# Side chains at the interface of a minibinder and an SCP2 domain

The target is a bacterial SCP2 domain-containing protein: MDEKIKGKKRDNLLEWLRWQGIGLGLKILAFLMRWRGKKDEWLARALRELEGVYRFESGDKKFCRYFILKKGRVFVEKSWSEKPDFTLTLYEPSKLRFRARQMMILEIIFGNKIGQSGNLFYIYQFGFIMSLLERSFRKKKLAGV

The starting binder has 63 residues and three helices: MSPEERYYKLLADSIRKARDNGDDDFLRDVIDDDDDDEDIEETIKKLMKKNQVTFFRFLLSFL

Computed backbone of the complex, before any changes:
């Protein structure tokens, strides 16, 4: 096997491993949402009332994960039958993580390291849910709901 | 109701409820509301921007 074929196989394996890590990270996030959603009324309401099918994909579309929010259920799949409401494309995920620690988030978006397609409201709602999740870990009395 | 209308309704209801109940911790931590007299529409516009940043911040931390 020549050196270019070996290099391509190694790059594909590294990307596969990274997408296993992305999948695990998404599954952990889904678990945290479900767990904290049982304890925080602000988060519980958001998870009940908001819906979305999010697709995270590689630039060549070889690897993807779906993050599904439907009627209080939050879960991750490798495939999904419905058209995603929002798709996020990660062109160079290994360089993106390293680069992100040295750049402002908006510069990463303008640098074309991330592709976005679909309705931007799905980013807004995801970000809102994440803010509620972050707040739910603070030791504060629950607001009346 | 469309997904967008559902999102706006949830945000508007949450802001009103937090303001009515005097939940300053929620207003500060989640909404980042500095002005109780500010129009709900302007507050939602600020929150949408904050939520976008929050999404990418957490996404990049998990990658």
């Amino acid at each position: 096997m020549d050196e270019k074929i070996k290099g391509k196989k190694r790059d594909n394996l590294l990307e596969w491993l990274r997408w296993q890590g992305i999948g695990l990270g998404l599954k952990i996030l889904a678990f945290l949402m479900r767990w904290r959603g049982k304890k925080d009324e602000w988060l519980a309401r958001a998870l009940r009332e908001l819906e979305g099918v999010y697709r995270f994909e590689s630039g060549d579309k070889k690897f993807c994960r779906y993050f599904i929010l439907k009627k209080g259920r939050v879960f991750v799949e490798k495939s999904w039958s419905e058209k995603p409401d929002f798709t996020l494309t990660l062109y160079e995920p290994s360089k993106l993580r390293f680069r992100a620690r040295q750049m402002m988030i908006l510069e990463i978006i303008f640098g074309n390291k991330i592709g976005q397609s679909g309705n931007l409201f799905y980013i807004y709602q995801f970000g809102f849910i994440m803010s509620l999740l972050e707040r739910s870990f603070r030791k504060k009395k629950l607001a009346g709901v | 109701m469309s997904p967008e209308e559902r999102y706006y309704k949830l945000l508007a209801d949450s802001i009103r409820k937090a303001r009515d109940n005097g939940d300053d911790d929620f207003l500060r931590d989640v909404i980042d509301d500095d002005d109780d007299d500010e129009d709900i529409e302007e507050t939602i516009k600020k929150l949408m921007k904050k939520n976008q940043v929050t999404f990418f911040r957490f996404l990049l931390s998990f990658l």

The site is mostly helical. Binder helix 1 lies against target Trp42, Leu50, Phe121 and their neighbours, while helix 2 meets target Leu132 and Arg135. Helix 3 runs from target Tyr124 into a hydrophobic region around target Leu88. All three helices reach target Phe128.

All structures and binding outcomes here are computational predictions, with no measurement behind them. Each mutant is built from, and compared with, the best design so far, called the incumbent. Residues belong to the binder unless marked as the target's.

## Helix 3 and the tip of helix 1

Leu59Met is predicted to be tolerated, with no clear change in binding. Methionine rests against target Phe56 and Leu88 just as leucine does, suggesting that these strand residues accept either medium-sized hydrophobic side chain. Leu59 stays.

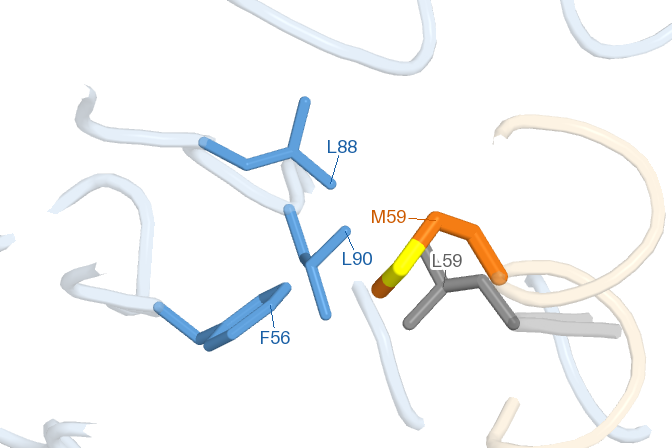
Leu59Met beside target Phe56, Leu88 and Leu90, with the old side chain gray, the new one orange and target residues blue. Here and below, any dashes link polar atoms that lie close in one sampled model; a bond that most other predictions lack is treated as absent in the text.

Phe58Asn leaves predicted binding about level. Asparagine keeps the contact with target Met130 and adds a hydrogen bond to target Glu134, which may compensate for the missing ring. The substitution is not adopted.

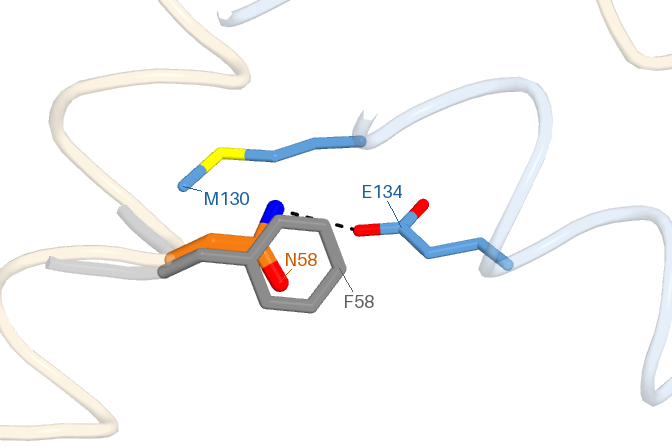
Phe58Asn with target Met130 and Glu134.

For Pro3Phe, the prediction is also neutral. Proline meets only target Tyr122, whereas phenylalanine also spreads over target Asn119, Phe121 and Gln125. A wider footprint need not bring an advantage, and the starting design remains the incumbent.

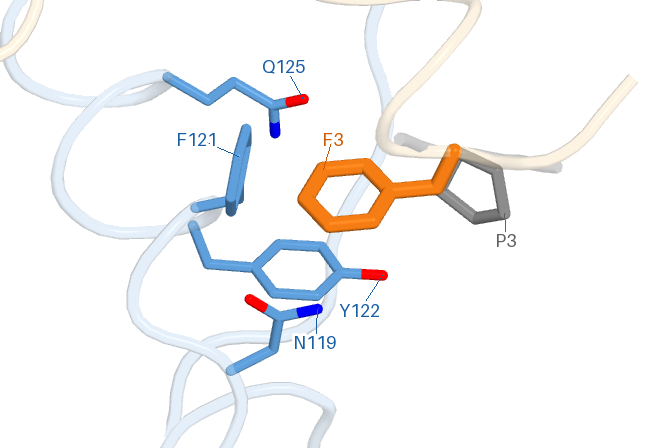
Pro3Phe with target Asn119, Phe121, Tyr122 and Gln125.

Together, Ala18Ile, Arg28Tyr and Gln52Val give a large predicted loss. Positions 18 and 28 have little contact with the target before or after, and Val52 keeps glutamine's partners, target Ile123 and Tyr124. However, Val30 loses target Phe128, Leu132 and Arg135. Helix 2 may have shifted, though no single substitution can be blamed.

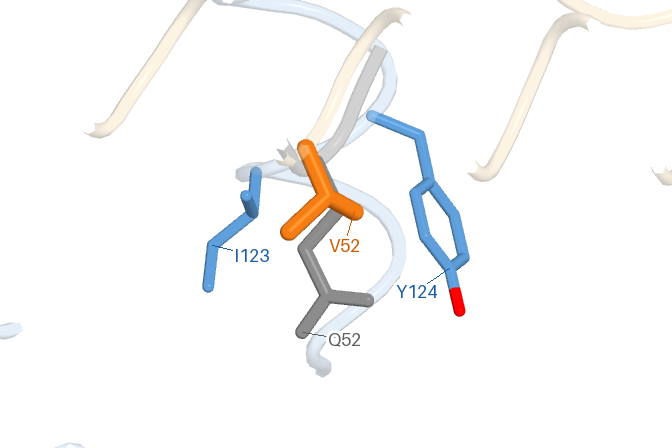
Gln52Val with target Ile123 and Tyr124.

Ser61Gly makes no appreciable predicted difference and is set aside. Serine only grazes target Arg97 and glycine has no stable partner, so there seems to be little to lose here.

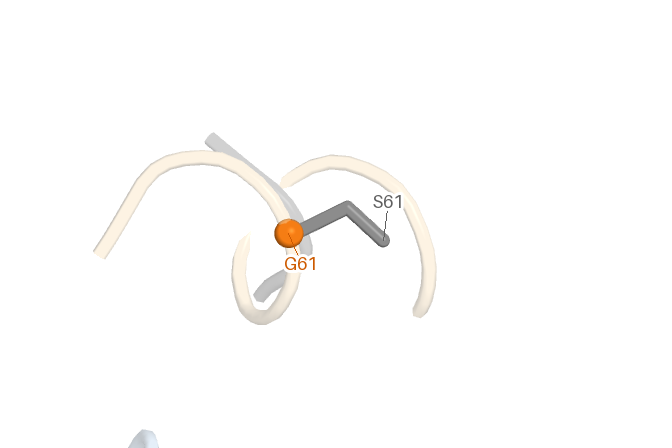
Ser61Gly, with no target residue near enough to draw.

The mutant combining Pro3Ile, Met48Leu and Ser61His is predicted to be advantageous and becomes the incumbent. Ile3 adds target Asn119 and Phe121 to proline's contact with target Tyr122. Leu48, like methionine, sits against target Phe121 and Tyr124, while His61 makes no lasting contact. Nearby, Tyr7 gains a hydrogen bond to the backbone of target Tyr124. The two branched hydrophobic side chains may fit better around target Phe121, but the gain belongs to the three substitutions as a set.

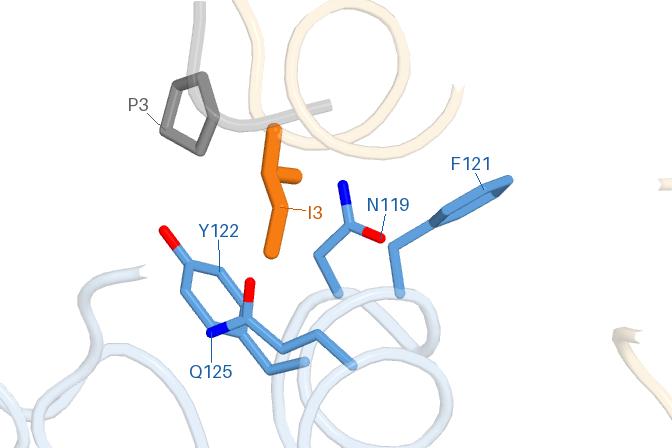
Pro3Ile with target Asn119, Phe121, Tyr122 and Gln125.

A large predicted loss follows from combining Leu48Ile, Gln52Met and Val53Pro. Position 48 keeps target Tyr124 but lets go of target Phe121, and position 52 trades target Tyr124 for target Ile123. Position 53 only brushes target Ile105 in either form. Proline lacks the backbone hydrogen needed for helical hydrogen bonding and could distort helix 3, although its effect is not isolated.

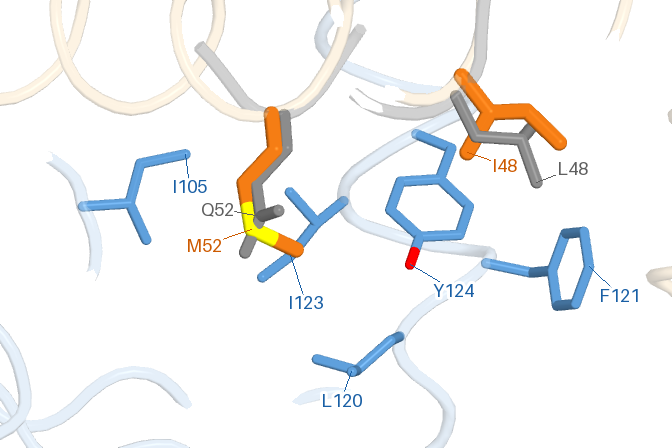
Gln52Met and Leu48Ile near target Phe121, Ile123 and Tyr124.

Leu47Met is predicted to be damaging. In the incumbent, Leu47 has no persistent target contact, while methionine reaches target Phe128, so the local contacts do not explain the result. Farther along, Arg57 loses its salt bridge to target Glu134 and Leu63 leaves target Leu90, which may reflect a shift of helix 3.

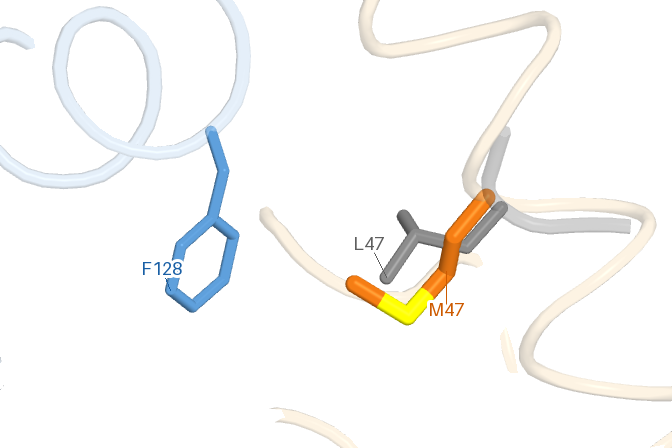
Leu47Met with target Phe128.

## The aromatic patches around target Phe121 and Trp42

Glu4Leu brings a large predicted loss. Both side chains lie against target Phe121, but only glutamate can hydrogen-bond to target Asn119. Ile3 and Leu48 also lose contact with target Phe121, suggesting that this polar link helps position the hydrophobic cluster around it.

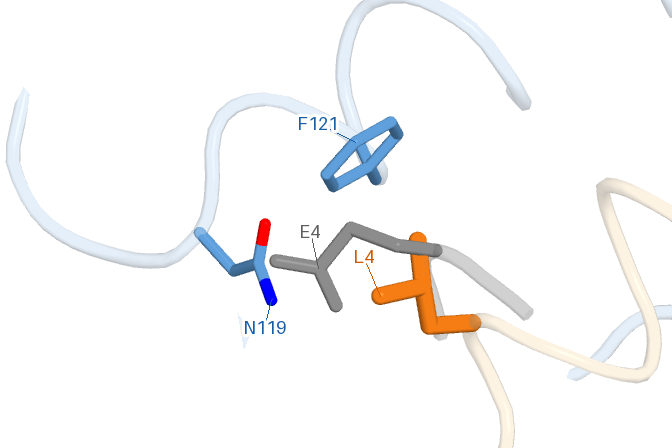
Glu4Leu with target Asn119 and Phe121.

Combining Asp13Glu, Ser14Val and Phe26Gln gives a predicted loss. Position 13 retains its salt bridge to target Arg45, and position 14 still touches target Trp42. The contacts change more on helix 2, where Phe26 nestles among target Trp42, Phe128, Leu132 and Arg135. Glutamine instead lies along target Arg135, Arg138 and Lys139, hydrogen-bonding to the lysine's backbone. Asp23 also loses its links to target Trp42 and Arg135. Vacating the hydrophobic patch is a plausible cause, though the other substitutions may contribute.

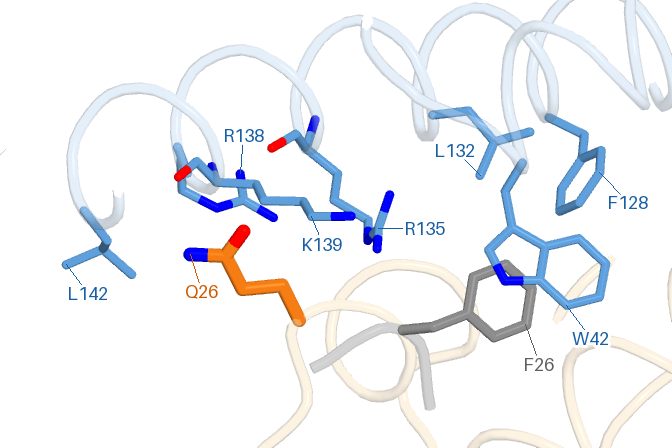
Phe26Gln among target Trp42, Phe128, Leu132, Arg135, Arg138 and Lys139.

Tyr8Asp is predicted to be severely damaging. Tyrosine leans on target Phe121, which the short, charged aspartate hardly reaches. The hydrogen bonds from Glu4 to target Asn119 and from Tyr7 to target Tyr124 disappear too, so the ring probably helps seat this stretch of helix 1.

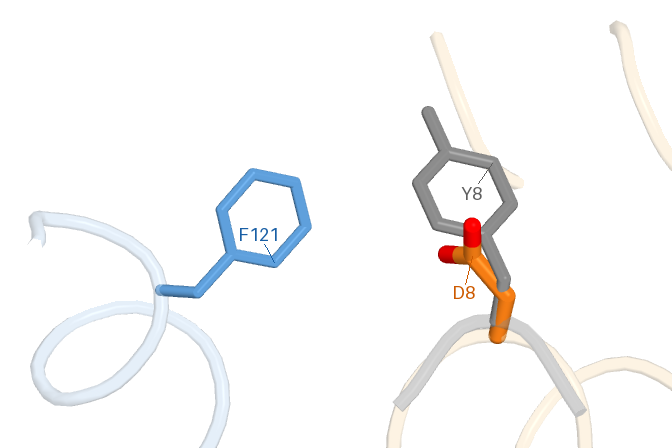
Tyr8Asp with target Phe121.

With Ile3Arg, the predicted loss is again large. Isoleucine covers target Asn119, Phe121 and Tyr122. Arginine keeps target Phe121, hydrogen-bonds to target Tyr122 and forms salt bridges with target Glu51 and Asp85, but it also approaches the positive target Lys70. Meanwhile, Tyr8 comes away from target Phe121. Repulsion and disturbed packing may outweigh the new polar bonds.

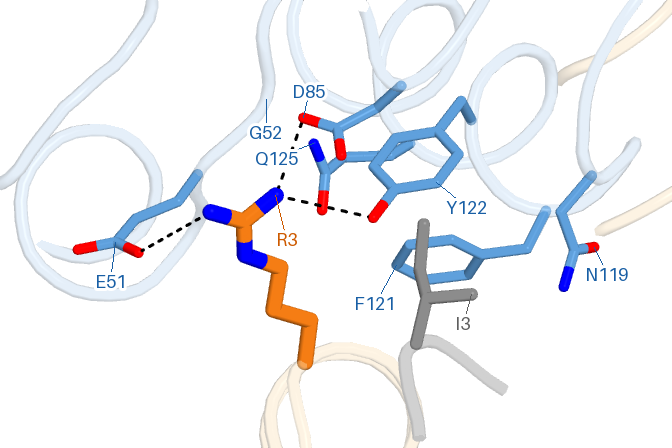
Ile3Arg among target Glu51, Asp85, Asn119, Phe121 and Tyr122.

## Target Phe128, its surroundings and the binder's loops

The mutant carrying Leu11Pro, Lys50Tyr and Phe55Asn shows a large predicted loss. It cannot be placed reliably on the target, so only the old contacts offer clues. Leu11 touches target Phe128, Lys50 skims target Ser131, and Phe55 fits against target Leu88, Ile123 and Phe126. Either a proline inside helix 1 or a polar amide in that hydrophobic cluster could be costly, but the three effects cannot be separated.

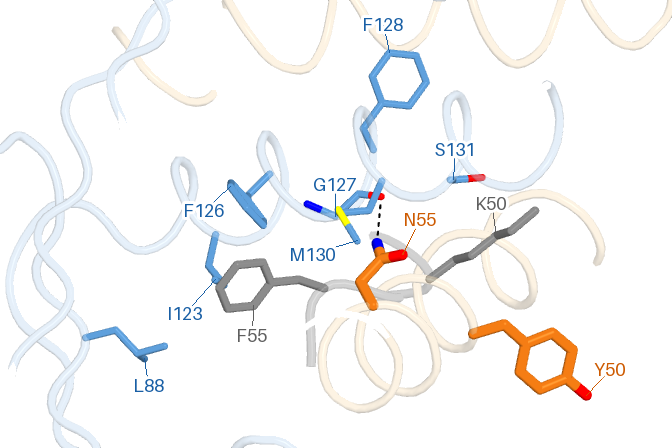
Phe55Asn and Lys50Tyr near target Leu88, Ile123, Phe126 and Ser131.

On its own, Phe26Val is predicted to be damaging. Valine keeps target Trp42 and Arg135 but falls short of target Phe128 and Leu132, which glutamine also loses. Since valine is nonpolar, this position appears to need reach as well as hydrophobicity.

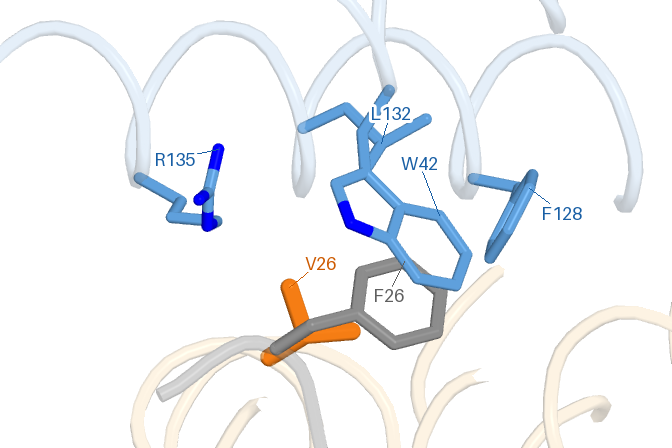
Phe26Val with target Trp42, Phe128, Leu132 and Arg135.

Tyr7Asp, Leu10Phe and Asp23Tyr together produce a large predicted loss, and no dependable bound arrangement emerges. In the incumbent, Tyr7 contacts target Leu50, Phe121, Tyr124, Gln125 and Phe128, while Leu10 meets target Arg45 and Leu50. The loop residue Asp23 hydrogen-bonds to target Trp42 and pairs with target Arg135. Putting a charge into Tyr7's largely nonpolar surroundings is one possible cause, but this mutant cannot single it out.

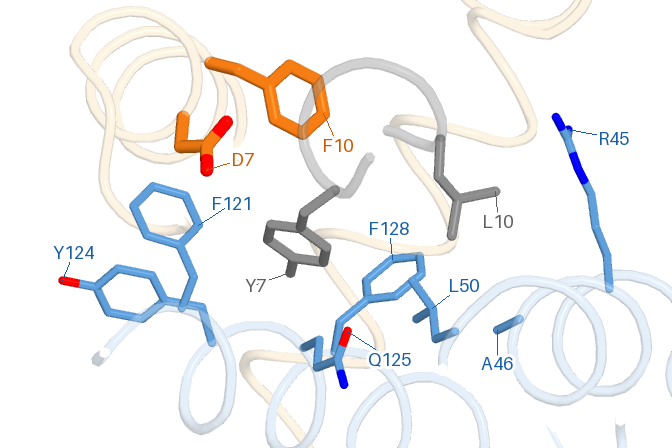
Tyr7Asp and Leu10Phe laid onto the incumbent's pose, near target Arg45, Leu50, Phe121, Tyr124 and Phe128.

Leu10Phe alone yields a predicted gain and is carried forward. The ring keeps leucine's contacts with target Arg45 and Leu50 and adds target Ala46, Glu49 and Phe128, apparently filling the space between two target helices more fully. Ser14 gains a hydrogen bond to target Arg45, while the salt bridges from Asp13 to target Arg45 and from Asp23 to target Arg135 are lost. The preceding mutant's loss therefore probably involves Tyr7Asp, Asp23Tyr or both: a useful substitution can be masked by its companions.

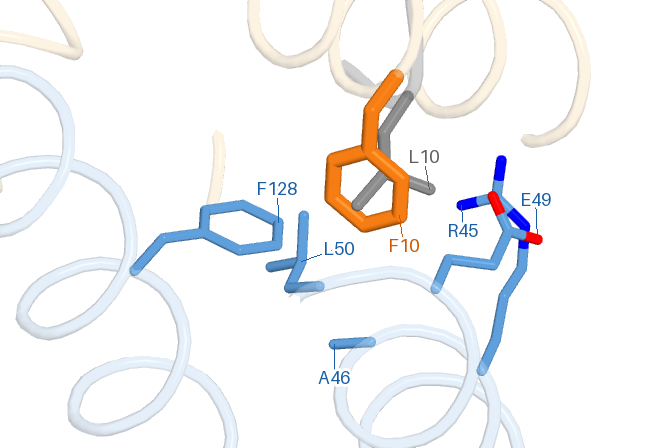
Leu10Phe with target Arg45, Ala46, Glu49, Leu50 and Phe128.

Asp35Glu is predicted to be tolerated without benefit, so Asp35 stays. This loop position keeps its charge, and neither side chain engages the target consistently.

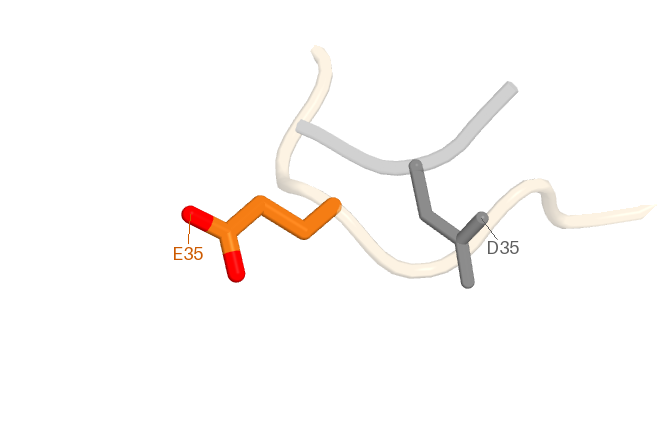
Asp35Glu, with no target residue close enough to show.

## The interface as a whole

The best design carries Pro3Ile, Leu10Phe, Met48Leu and Ser61His, for a large predicted gain over the start and a confidently modelled interface.

Its sequence is: MSIEERYYKFLADSIRKARDNGDDDFLRDVIDDDDDDEDIEETIKKLLKKNQVTFFRFLLHFL

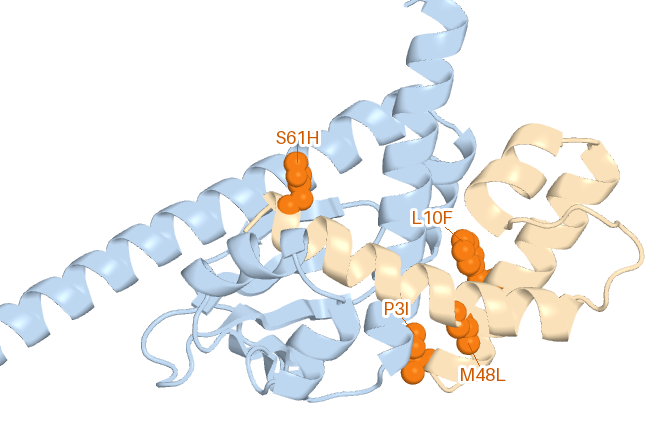
The final complex, with the target pale blue, the binder pale orange and side chains that differ from the start as orange spheres.

The predictions favor large aromatic side chains at positions 10 and 26, where phenylalanines reach target Phe128 from different helices. Around target Phe121, they favor the ring of Tyr8 and a hydrogen-bonding Glu4, along with hydrophobic Ile3 and Leu48, whose support comes only as a set with His61. Tyr7, Leu11 and Phe55 also cover the target's aromatic residues and look worth keeping, though none is tested alone. Positions 35, 58, 59 and 61 accept the alternatives tried.

The predictions argue against arginine at 3, leucine at 4, aspartate at 8, smaller side chains at 26 and methionine at 47, and less directly against proline within a helix. Overall, they favor well-fitted hydrophobic coverage of the target's aromatic patches, supported by hydrogen bonds, over additional salt bridges.